Engineer: What surface does this antibody Fv cover on its target, the CRISPR-associated protein Cas1 from Bacteroidales?

Target: MLKRALFFSTPFCLSLRDNQLVIATKEAPNLRKSVPIEDIGVVVLEHQQTTVTLPLLNALSDRNVAVAFATATGCPTPC

Starting VH and VL: VH: QVQLQQSGAEVKKPGESLKISCEASGYNLRYLYIGWVRQMPGKGLEWMGIILVANSDKRYSPPFQGQVTITADRSITTAYLEWSSLKASDTAMYYCARINYYDGAPSFDPWGQGTLVTVSS VL: DIQMTQSPDSLAVSLGERATINCESSQTLLDDGYSYNDLAWYQQKPGQPPKLLISWVIRRASGVPDRFSGSGSGTSFTLTISSLQAEDVAVYYCQQEHKNLFTFGQGTRLEIK

The two are predicted to dock like this:
């Protein structure tokens, strides 16, 4: 089964709704997309200003979705 | 960055088999997703399918399911598009592109240069 | 299942003038009420592969001039070229992804008037 490897290299707000990952941009919060968690293989968080909710992390863990944290190569904090 | 190099143009007859290639090179090839896109002469872009090169997990666009085979060889970071029996209606330009999941919204970037396939009697 | 319909099929615009290309999705909202605002725009010049212009409705790809902008939400989206240049002669495609299916619009041919 083809699974998505989702990379978040700019600030996003990531949350859970109806067993789906909800992706919202911070610069235009009305721009949203949802992805069923069963379609996700890994989530890579590359920006320190990206926020995630605990319900989302629990749902990802329940489905054995890996969550990786990468230091932003250009801007880990001082941006 | 990632670069995609496709195999050369092909001139074939109906009923012949064909396998064309898309070789990826560059940085950050972990989780390399390659999509295939057909463009018939004078027509628009049609997504055919996607493959994750690392494990050959794939998905076809419904019209192309059973019409082509998408495969990969992870050792040379290459995806393939294959026909067992070509038809004249398969005459088209075939592009590969990396499907980029950066920022959670998939898009096609970069694109290969294209492989022109001509099928005529 | 999603169809992307572009309008117009072709247009001619004078150099330095504004060009506007529309893209409409057949899908309004899914069962969960979420918006699908992950639209991308591509430029294909004669004899070349397509090139990504805009992702996430509004985000210009690296190296894309400021005269290109995207807007829209829901089912209706627009690509705007604020001051047309000669090198902008191309076919433009919108693209959306829904449930791991990728759909391109039929294309809009842009020419110099």
């Amino acid at each position: 089964m083809l699974k998505r490897a989702l990379f978040f290299s700019t600030p996003f707000c990531l949350s859970l709704r109806d067993n789906q990952l909800v992706i919202a941009t911070k610069e235009a919060p009305n721009l949203r997309k949802s992805v069923p968690i069963e379609d996700i293989g890994v989530v890579v968080l590359e920006h320190q200003q990206t926020t995630v909710t605990l319900p989302l992390l629990n749902a990802l863990s329940d489905r054995n979705v890996a969550v990786a944290f990468a230091t932003a190569t250009g801007c880990p904090t001082p941006c | 960055q990632v670069q995609l190099q496709q195999s050369g143009a092909e001139v074939k007859k109906p009923g012949e088999s064909l396998k064309i290639s898309c070789e990826a090179s560059g940085y950050n090839l972990r989780y390399l997703y390659i999509g295939w896109v057909r463009q018939m002469p004078g027509k628009g872009l049609e997504w055919m399918g996607i493959i994750l090169v690392a494990n050959s997990d794939k998905r076809y666009s419904p019209p192309f399911q059973g019409q082509v085979t998408i495969t990969a060889d992870r050792s040379i970071t290459t995806a393939y598009l294959e026909w067992s029996s070509l038809k004249a209606s398969d005459t088209a330009m075939y592009y590969c592109a990396r499907i980029n999941y950066y920022d959670g919204a998939p898009s096609f970037d970069p694109w290969g240069q294209g492989t022109l396939v001509t099928v005529s009697s | 299942d999603i169809q992307m319909t572009q309008s117009p099929d072709s247009l001619a615009v004078s150099l330095g003038e504004r060009a506007t290309i529309n893209c409409e999705s057949s899908q309004t909202l899914l069962d969960d009420g979420y918006s699908y605002n992950d639209l991308a725009w591509y430029q294909q010049k004669p004899g070349q592969p397509p090139k990504l212009l805009i992702s996430w409705v509004i985000r210009r790809a690296s190296g894309v001039p400021d005269r290109f902008s995207g807007s829209g939400s829901g089912t209706s989206f627009t690509l705007t070229i604020s001051s047309l240049q000669a090198e902008d002669v191309a076919v433009y495609y919108c693209q959306q992804e829904h449930k791991n299916l990728f759909t391109f619009g039929q294309g809009t041919r842009l020419e110099i008037k």

Analyst: VH covers the target's N-terminus and the strand through Phe7, while VL covers a neighbouring patch around Leu31, Arg32 and Lys33. Numbering runs sequentially along each chain, without an antibody scheme. Every structure, and every gain or loss in binding, is a computed estimate rather than a measurement.

Engineer: The first variant changes VH aspartate 103 to tryptophan and VL serine 35 to glutamine. Asp103 hydrogen-bonds to target Phe7, Ser9 and Thr10 and rests against Phe12; Ser35 grazes Arg32 and Lys33. What happens?

Analyst: The modelled interaction gets weaker. Trp103 keeps the Phe7 and Phe12 contacts but loses the bonds to Ser9 and Thr10, which probably suit a small polar acceptor. Gln35 adds little.

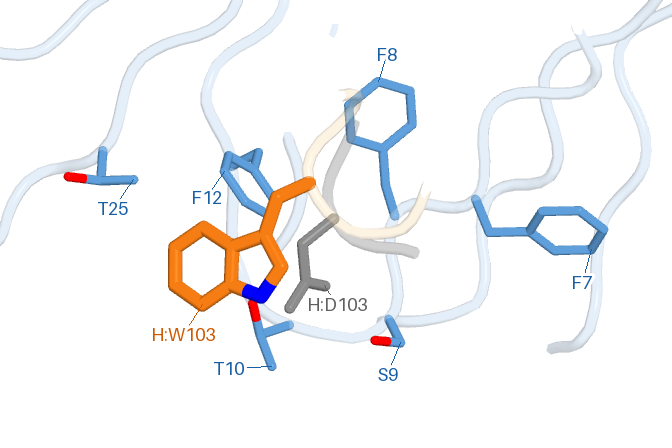
VH aspartate 103 to tryptophan near target Phe7, Ser9, Thr10 and Phe12, with the old side chain gray, the new one orange and the target blue. Here and below, any dashes link polar atoms that lie close in one sampled model; only those that persist from model to model count as bonds in the text.

Engineer: What about VL tyrosine 36 to methionine, asparagine 37 to serine, aspartate 38 to asparagine and lysine 99 to serine? Asn37 touches target Leu31 and bonds backbone to backbone with Arg32, Asp38 pairs with Lys33, and the other two make little contact.

Analyst: The predicted interaction weakens. Met36 takes over the Arg32 bond while Ser37 disengages. Asn38 reduces the Lys33 salt bridge to a hydrogen bond, a plausible cost beside a positive patch.

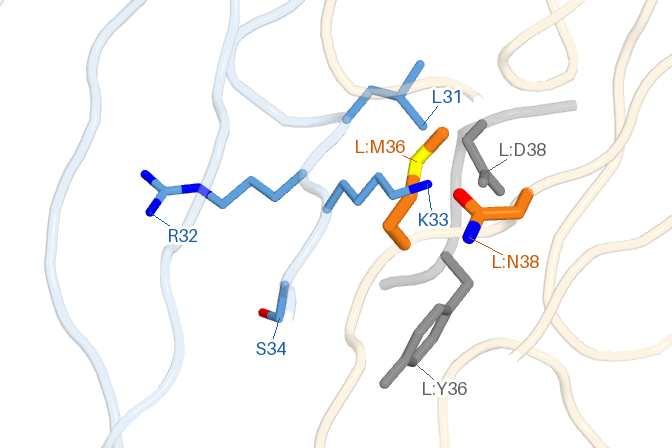
VL tyrosine 36 to methionine and aspartate 38 to asparagine, beside target Leu31 through Ser34.

Engineer: And VH tyrosine 31 to arginine with VL aspartate 32 to leucine? Tyr31 lies against target Ala5, Phe7 and Val42; Asp32 hydrogen-bonds to Gln20.

Analyst: Modelled binding is weaker. VH Arg31 retains only Phe7, suggesting this hydrophobic patch prefers a ring. Leu32 touches Gln20 and Ser34 without a hydrogen bond.

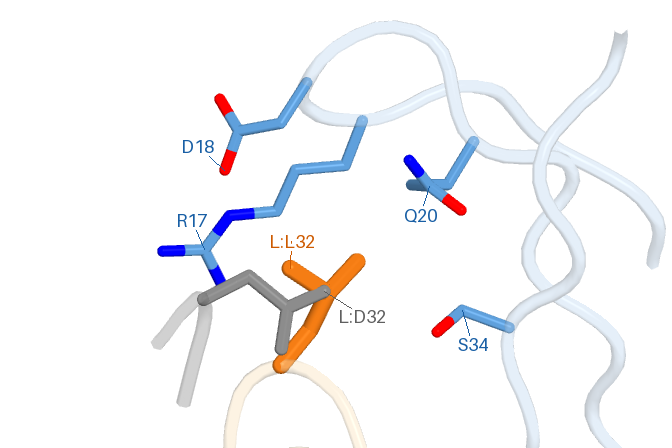
VL aspartate 32 to leucine, near target Arg17, Gln20 and Ser34.

Engineer: Take VH tyrosine 31 to tryptophan, aspartate 103 to valine and glycine 104 to tyrosine, plus VL tryptophan 56 to phenylalanine. Tyr31 and Asp103 sit as before, Gly104 skims the surface, and Trp56 contacts target Phe12, Ile23, Thr25 and Leu31 through Lys33.

Analyst: The model gives a weaker interaction. Trp31 preserves its contacts and Tyr104 reaches Phe12 and Leu31, but Val103 and Phe56 both disengage. Losing two anchors probably outweighs the added ring.

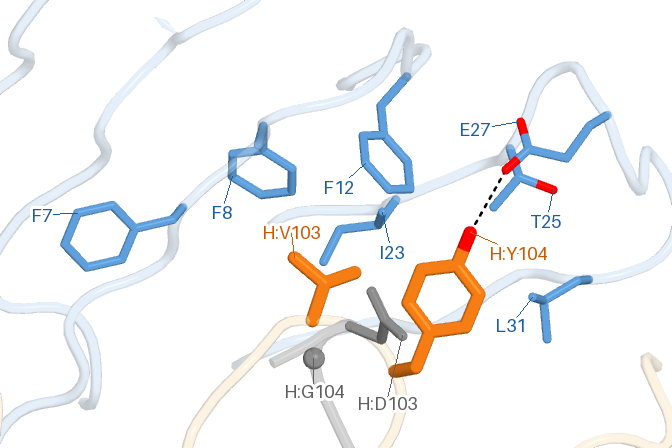
VH aspartate 103 to valine and glycine 104 to tyrosine near target Phe7, Phe12 and Leu31, with the old binder laid onto the new pose.

Engineer: How about VL tryptophan 56 to glutamate and glutamate 97 to tyrosine? Trp56 covers that broad patch, and Glu97 forms salt bridges with target Arg4 and Lys33.

Analyst: The modelled interaction weakens, and the pose shifts. Glu56 pairs with Lys33, but one new bridge seems poor compensation for the indole's packing and both Glu97 bridges.

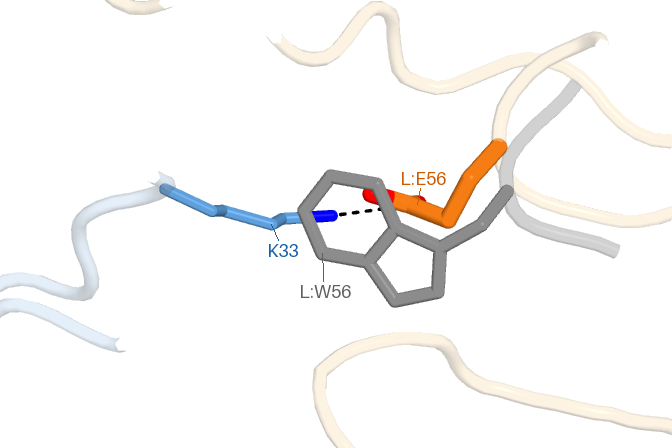
VL tryptophan 56 to glutamate beside target Lys33, with the old binder laid onto the new pose.

Engineer: Next come VH isoleucine 50 to lysine and VL asparagine 37 to serine. Ile50 touches target Leu2; Asn37 holds Leu31 and Arg32.

Analyst: Predicted binding gets much weaker, and no reliable pose emerges, so contacts cannot explain it. Putting a charge against hydrophobic Leu2 is one possible cause.

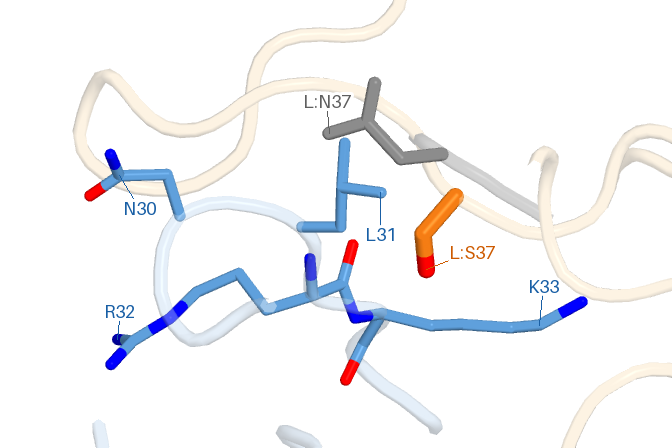
VL asparagine 37 to serine, with target Asn30 through Lys33.

Engineer: What of VH tyrosine 101 to leucine and VL lysine 99 to arginine? Tyr101 leans on target Arg4 and Leu6, while Lys99 only brushes Arg4.

Analyst: The modelled interaction gets stronger, making this the current lead. Leu101 touches Ala5, and Arg99 meets Pro36 and forms salt bridges with Glu38 and Asp39. Its broad guanidinium group probably suits that acidic pair, though the mutations' effects are not separated.

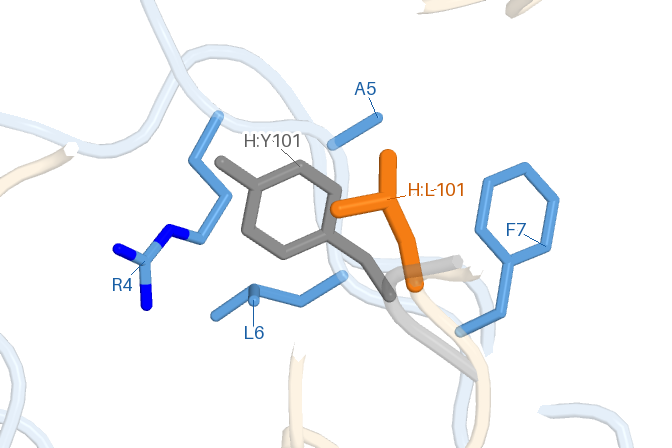
VH tyrosine 101 to leucine, alongside target Arg4 through Phe7.

Engineer: On that lead, what do VL serine 35 to tyrosine and asparagine 100 to serine do? Ser35 has no stable contact; Asn100 touches target Leu2.

Analyst: They strengthen the predicted interaction, and both carry forward. Neither new residue does more than graze the target, so direct contacts don't explain it. The benefit may be indirect: VL Asn37 gains another bond to Arg32, and Trp56 gains contact with Leu31.

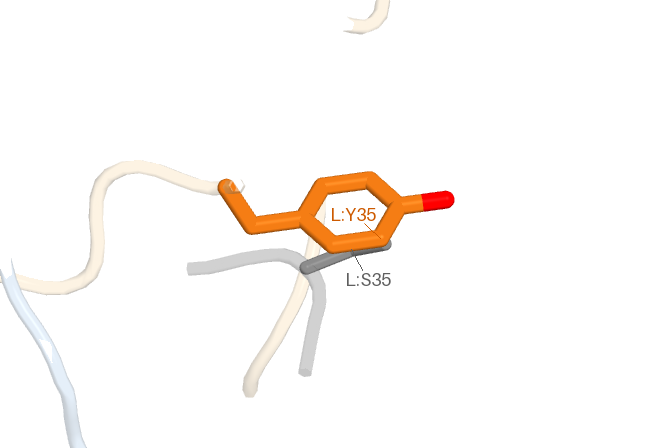
VL serine 35 to tyrosine, with no target residue close enough to draw.

Engineer: Consider VL aspartate 32 to proline and asparagine 37 to leucine. Asp32 now just skims target Gln20 and Ser34, while Asn37 bonds twice to Arg32.

Analyst: Against the current lead, the modelled interaction is weaker. Pro32 gains a backbone bond to Arg17, but Leu37 lies against Leu31 and Arg32 with neither hydrogen bond, which may be the cost.

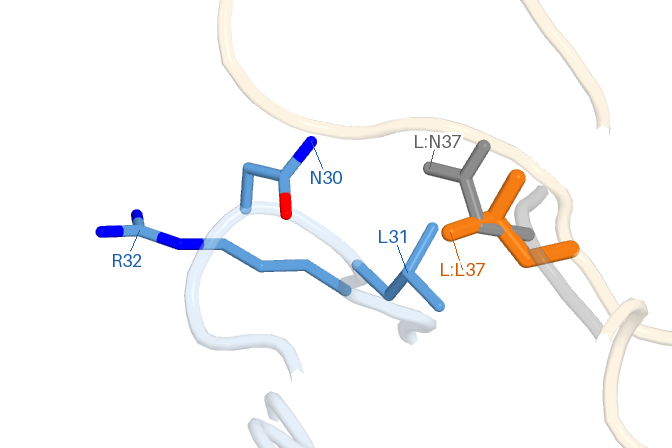
VL asparagine 37 to leucine, beside target Asn30, Leu31 and Arg32.

Engineer: And VH tyrosine 33 to tryptophan with lysine 58 to isoleucine? Tyr33 touches target Leu2 and bonds to the backbone of Lys3 and Ala5; Lys58 grazes Leu2.

Analyst: Predicted binding weakens sharply. Trp33 keeps Leu2 but loses both bonds, suggesting the tyrosine hydroxyl matters. Ile58 remains marginal.

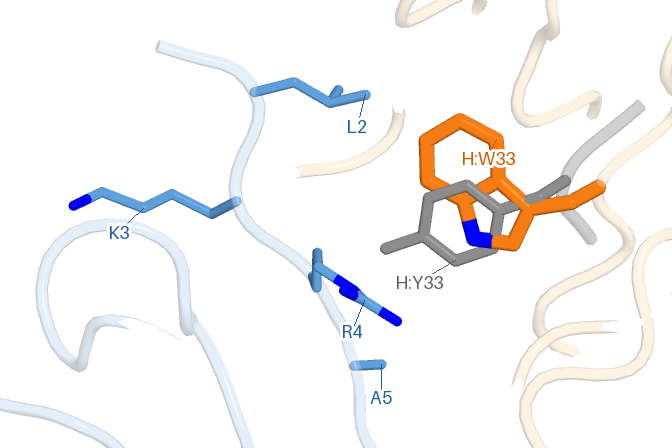
VH tyrosine 33 to tryptophan, beside target Leu2 through Ala5.

Engineer: What about VH lysine 58 to glutamate and VL arginine 59 to leucine? Lys58 is peripheral, whereas Arg59 bonds to target Thr10 and pairs with Glu27.

Analyst: The modelled interaction becomes far weaker. Glu58 makes no lasting contact, and Leu59 supplies neither polar link, a likely cause. Still, both variants replacing VH Lys58 show large losses, so it may contribute too.

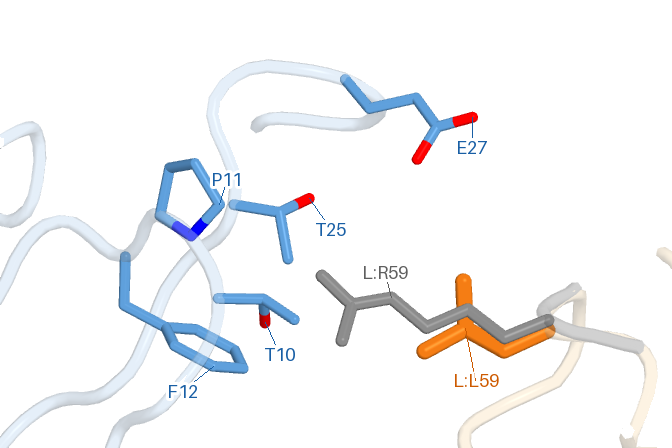
VL arginine 59 to leucine, near target Thr10, Phe12 and Glu27.

Engineer: Take VH leucine 52 to aspartate, arginine 59 to lysine and proline 106 to glycine, with VL aspartate 32 to proline. Pro106 rests on target Arg4, Leu52 and Arg59 brush Leu2, and Asp32 skims Gln20 and Ser34.

Analyst: The predicted interaction grows stronger, and this becomes the current lead. The new residues hardly touch the target, but VH Tyr33 gains packing with Lys3 and Arg4, and Leu101 with Phe7. The loops may settle better, though no single mutation can take credit.

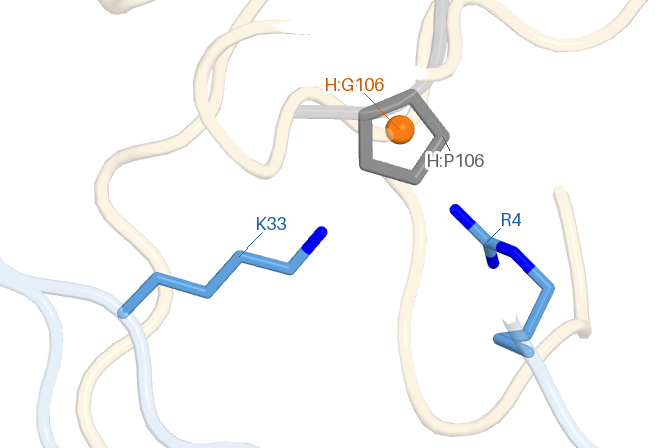
VH proline 106 to glycine, near target Arg4 and Lys33.

Engineer: How do VL asparagine 37 to leucine and arginine 99 to lysine fare? Asn37 holds target Leu31 and Arg32; Arg99 meets Pro36, Glu38 and Asp39.

Analyst: They weaken the modelled interaction. Leu37 loses the backbone bond, and Lys99 keeps Pro36 but neither salt bridge. Positive charge alone seems insufficient there.

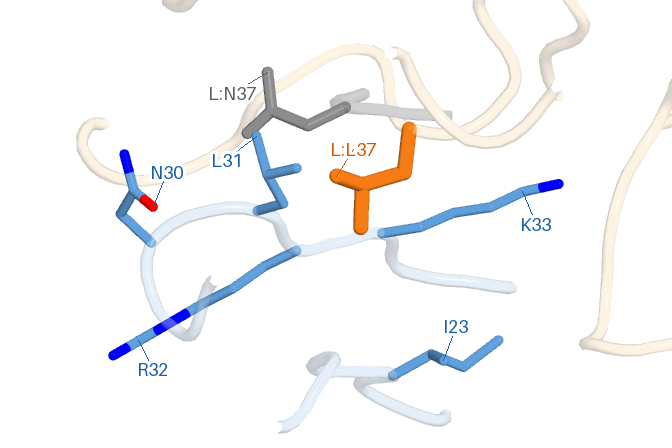
VL asparagine 37 to leucine, near target Ile23 and Leu31 through Lys33.

Engineer: Now VH aspartate 57 to asparagine, with VL tyrosine 35 to leucine, arginine 59 to asparagine and serine 100 to aspartate. In the current lead, Tyr35 bonds to target Arg17, Arg32 and Ser34 and touches Val22 and Lys33. Asp57 covers Met1 and Leu2, Arg59 holds Thr10, Phe12 and Glu27, and Ser100 bonds to Arg4.

Analyst: The model shows a much weaker interaction. Leu35 merely contacts Asn30 and Arg32, Asn59 disengages, and Asn57 loses Met1. Asp100's new salt bridge with Arg4 apparently cannot offset this.

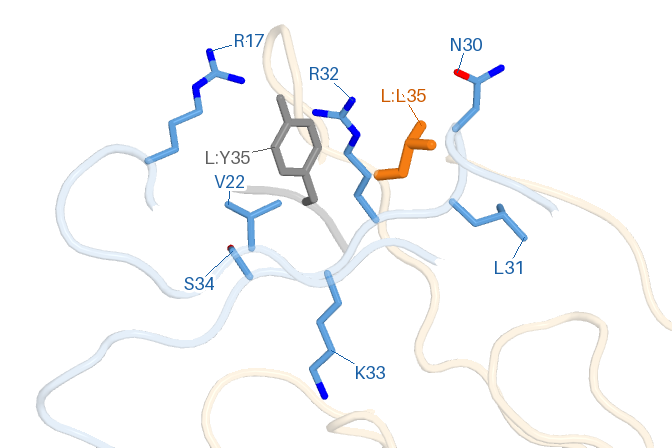
VL tyrosine 35 to leucine, near target Arg17, Val22, Arg32 and Ser34.

Engineer: And VH tyrosine 31 to isoleucine, with VL tyrosine 34, tyrosine 35 and serine 100 each to aspartate? Tyr34 lies on target Gln20, Ser34 and Pro36; the others sit as described.

Analyst: Modelled binding is again far weaker. The aspartates pair with Arg17, Arg32 and Arg4 respectively, but both VL rings' packing disappears and Ile31 loses Val42. Exposed salt bridges probably repay little of that lost burial.

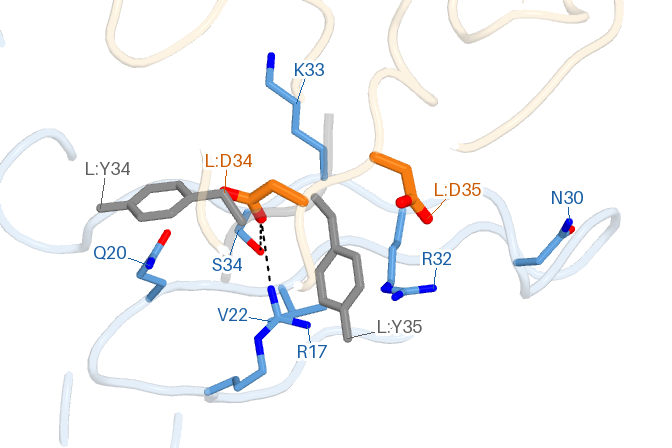
VL tyrosines 34 and 35 to aspartate, near target Arg17, Gln20, Arg32 and Ser34.

Engineer: What of VH tyrosine 27 to arginine, asparagine 28 to arginine and tyrosine 33 to phenylalanine, plus VL phenylalanine 102 to glycine? Tyr33 binds target Leu2 through Ala5, Phe102 grazes Arg4, and the others have no stable contact.

Analyst: The predicted interaction gets weaker. Arg28 pairs with target Glu46, but Phe33 loses both backbone hydrogen bonds, again pointing to the hydroxyl. Arg27 and Gly102 stay clear of the target.

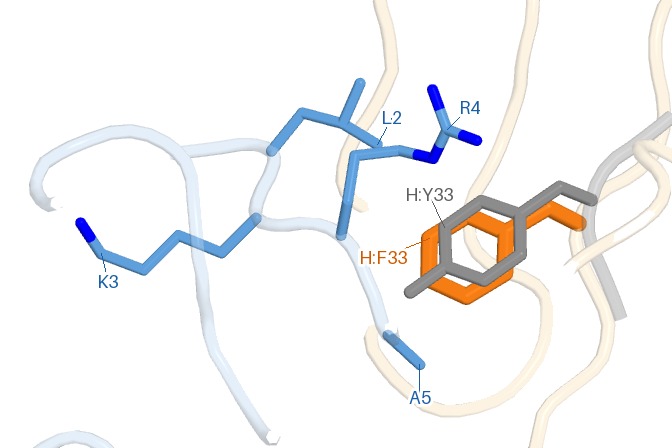
VH tyrosine 33 to phenylalanine, beside target Leu2 through Ala5.

Engineer: How about VH leucine 101 to tyrosine, with VL tyrosine 34 to aspartate, tyrosine 36 to aspartate and arginine 99 to lysine? Leu101 binds target Phe7, Tyr34 covers Gln20, Ser34 and Pro36, Tyr36 brushes Arg32, and Arg99 bridges the acidic pair.

Analyst: A weaker modelled interaction results. Tyr101 regains Arg4 and Leu6, and Asp36 pairs with Lys33. However, Asp34 sheds its packing and Lys99 lacks both bridges, the likelier costs.

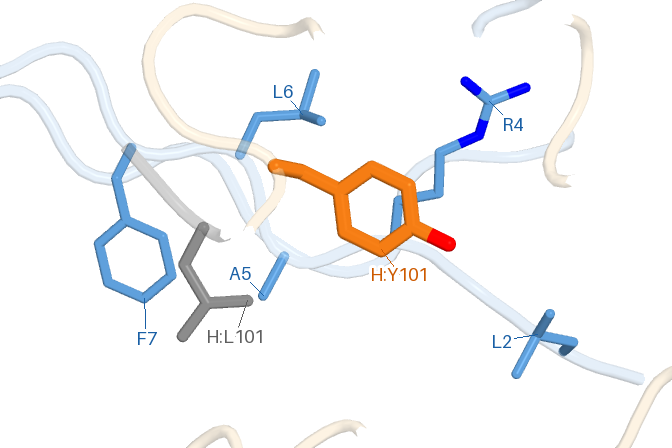
VH leucine 101 to tyrosine, alongside target Arg4 through Phe7.

Engineer: And VH tyrosine 102 to tryptophan and glycine 104 to isoleucine, with VL tyrosine 35 to phenylalanine and aspartate 38 to isoleucine? Tyr102 touches target Phe7 and Ser9, Gly104 and Asp38 bind Lys33, and Tyr35 holds its network around Arg32.

Analyst: Predicted binding becomes much weaker. Trp102 bonds to Phe7, and Ile104 reaches Phe8, Phe12 and Ile23. But Phe35 disengages, Ile38 packs without a salt bridge, and VH Tyr33 loses packing. Added hydrophobic bulk seems unable to replace those interactions.

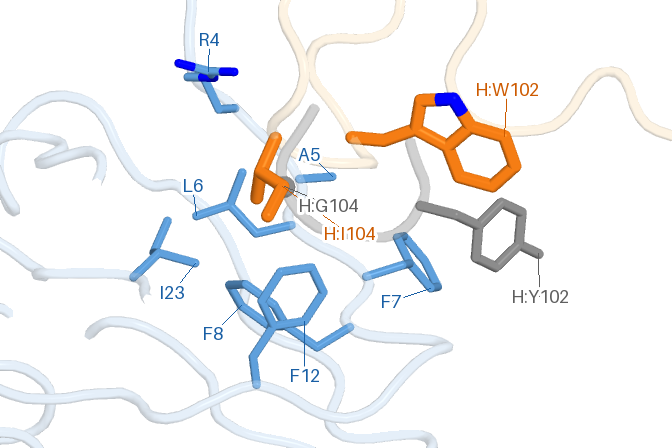
VH glycine 104 to isoleucine and tyrosine 102 to tryptophan, near target Phe7, Phe8, Phe12 and Ile23.

Engineer: Which design is best overall?

Analyst: The current lead, with a confidently modelled interface and a predicted interaction far stronger than the start. It carries VH Asp52, Lys59, Leu101 and Gly106, and VL Pro32, Tyr35, Arg99 and Ser100.

Final VH and VL: VH: QVQLQQSGAEVKKPGESLKISCEASGYNLRYLYIGWVRQMPGKGLEWMGIIDVANSDKKYSPPFQGQVTITADRSITTAYLEWSSLKASDTAMYYCARINLYDGAGSFDPWGQGTLVTVSS VL: DIQMTQSPDSLAVSLGERATINCESSQTLLDPGYYYNDLAWYQQKPGQPPKLLISWVIRRASGVPDRFSGSGSGTSFTLTISSLQAEDVAVYYCQQEHRSLFTFGQGTRLEIK

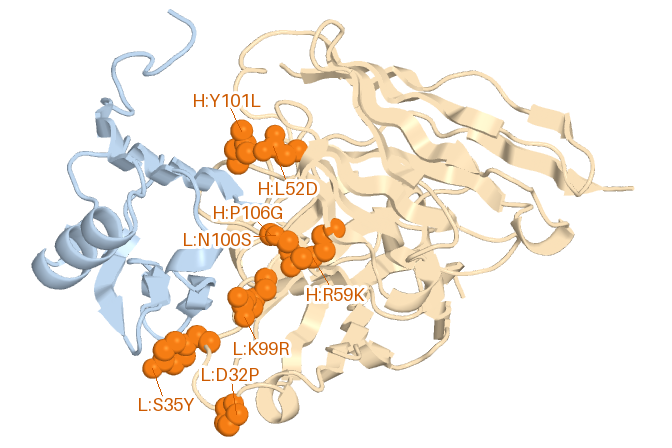
The final complex, target pale blue and binder pale orange, with side chains that differ from the start as orange spheres.

Engineer: So what does this target want from a binder?

Analyst: Mutations always come in groups, so individual preferences are inferred. In VH, the predictions favor an aromatic ring at 31 against target Ala5, Phe7 and Val42, tyrosine at 33 for the Lys3 and Ala5 backbone, and aspartate at 103 for Ser9 and Thr10.

In VL, they favor tyrosines at 34 and 35 around target Ser34, asparagine at 37 beside Arg32, and tryptophan at 56 across the Phe12 and Leu31 patch. Charges belong at specific sites: Asp38 and Glu97 facing target Lys33, with Glu97 also reaching Arg4, Arg59 facing Glu27, and Arg99 facing Glu38 and Asp39.

They disfavor trading well-packed rings for charges, removing the hydroxyls of VH Tyr33 or VL Tyr35, and replacing polar anchors with hydrophobic bulk.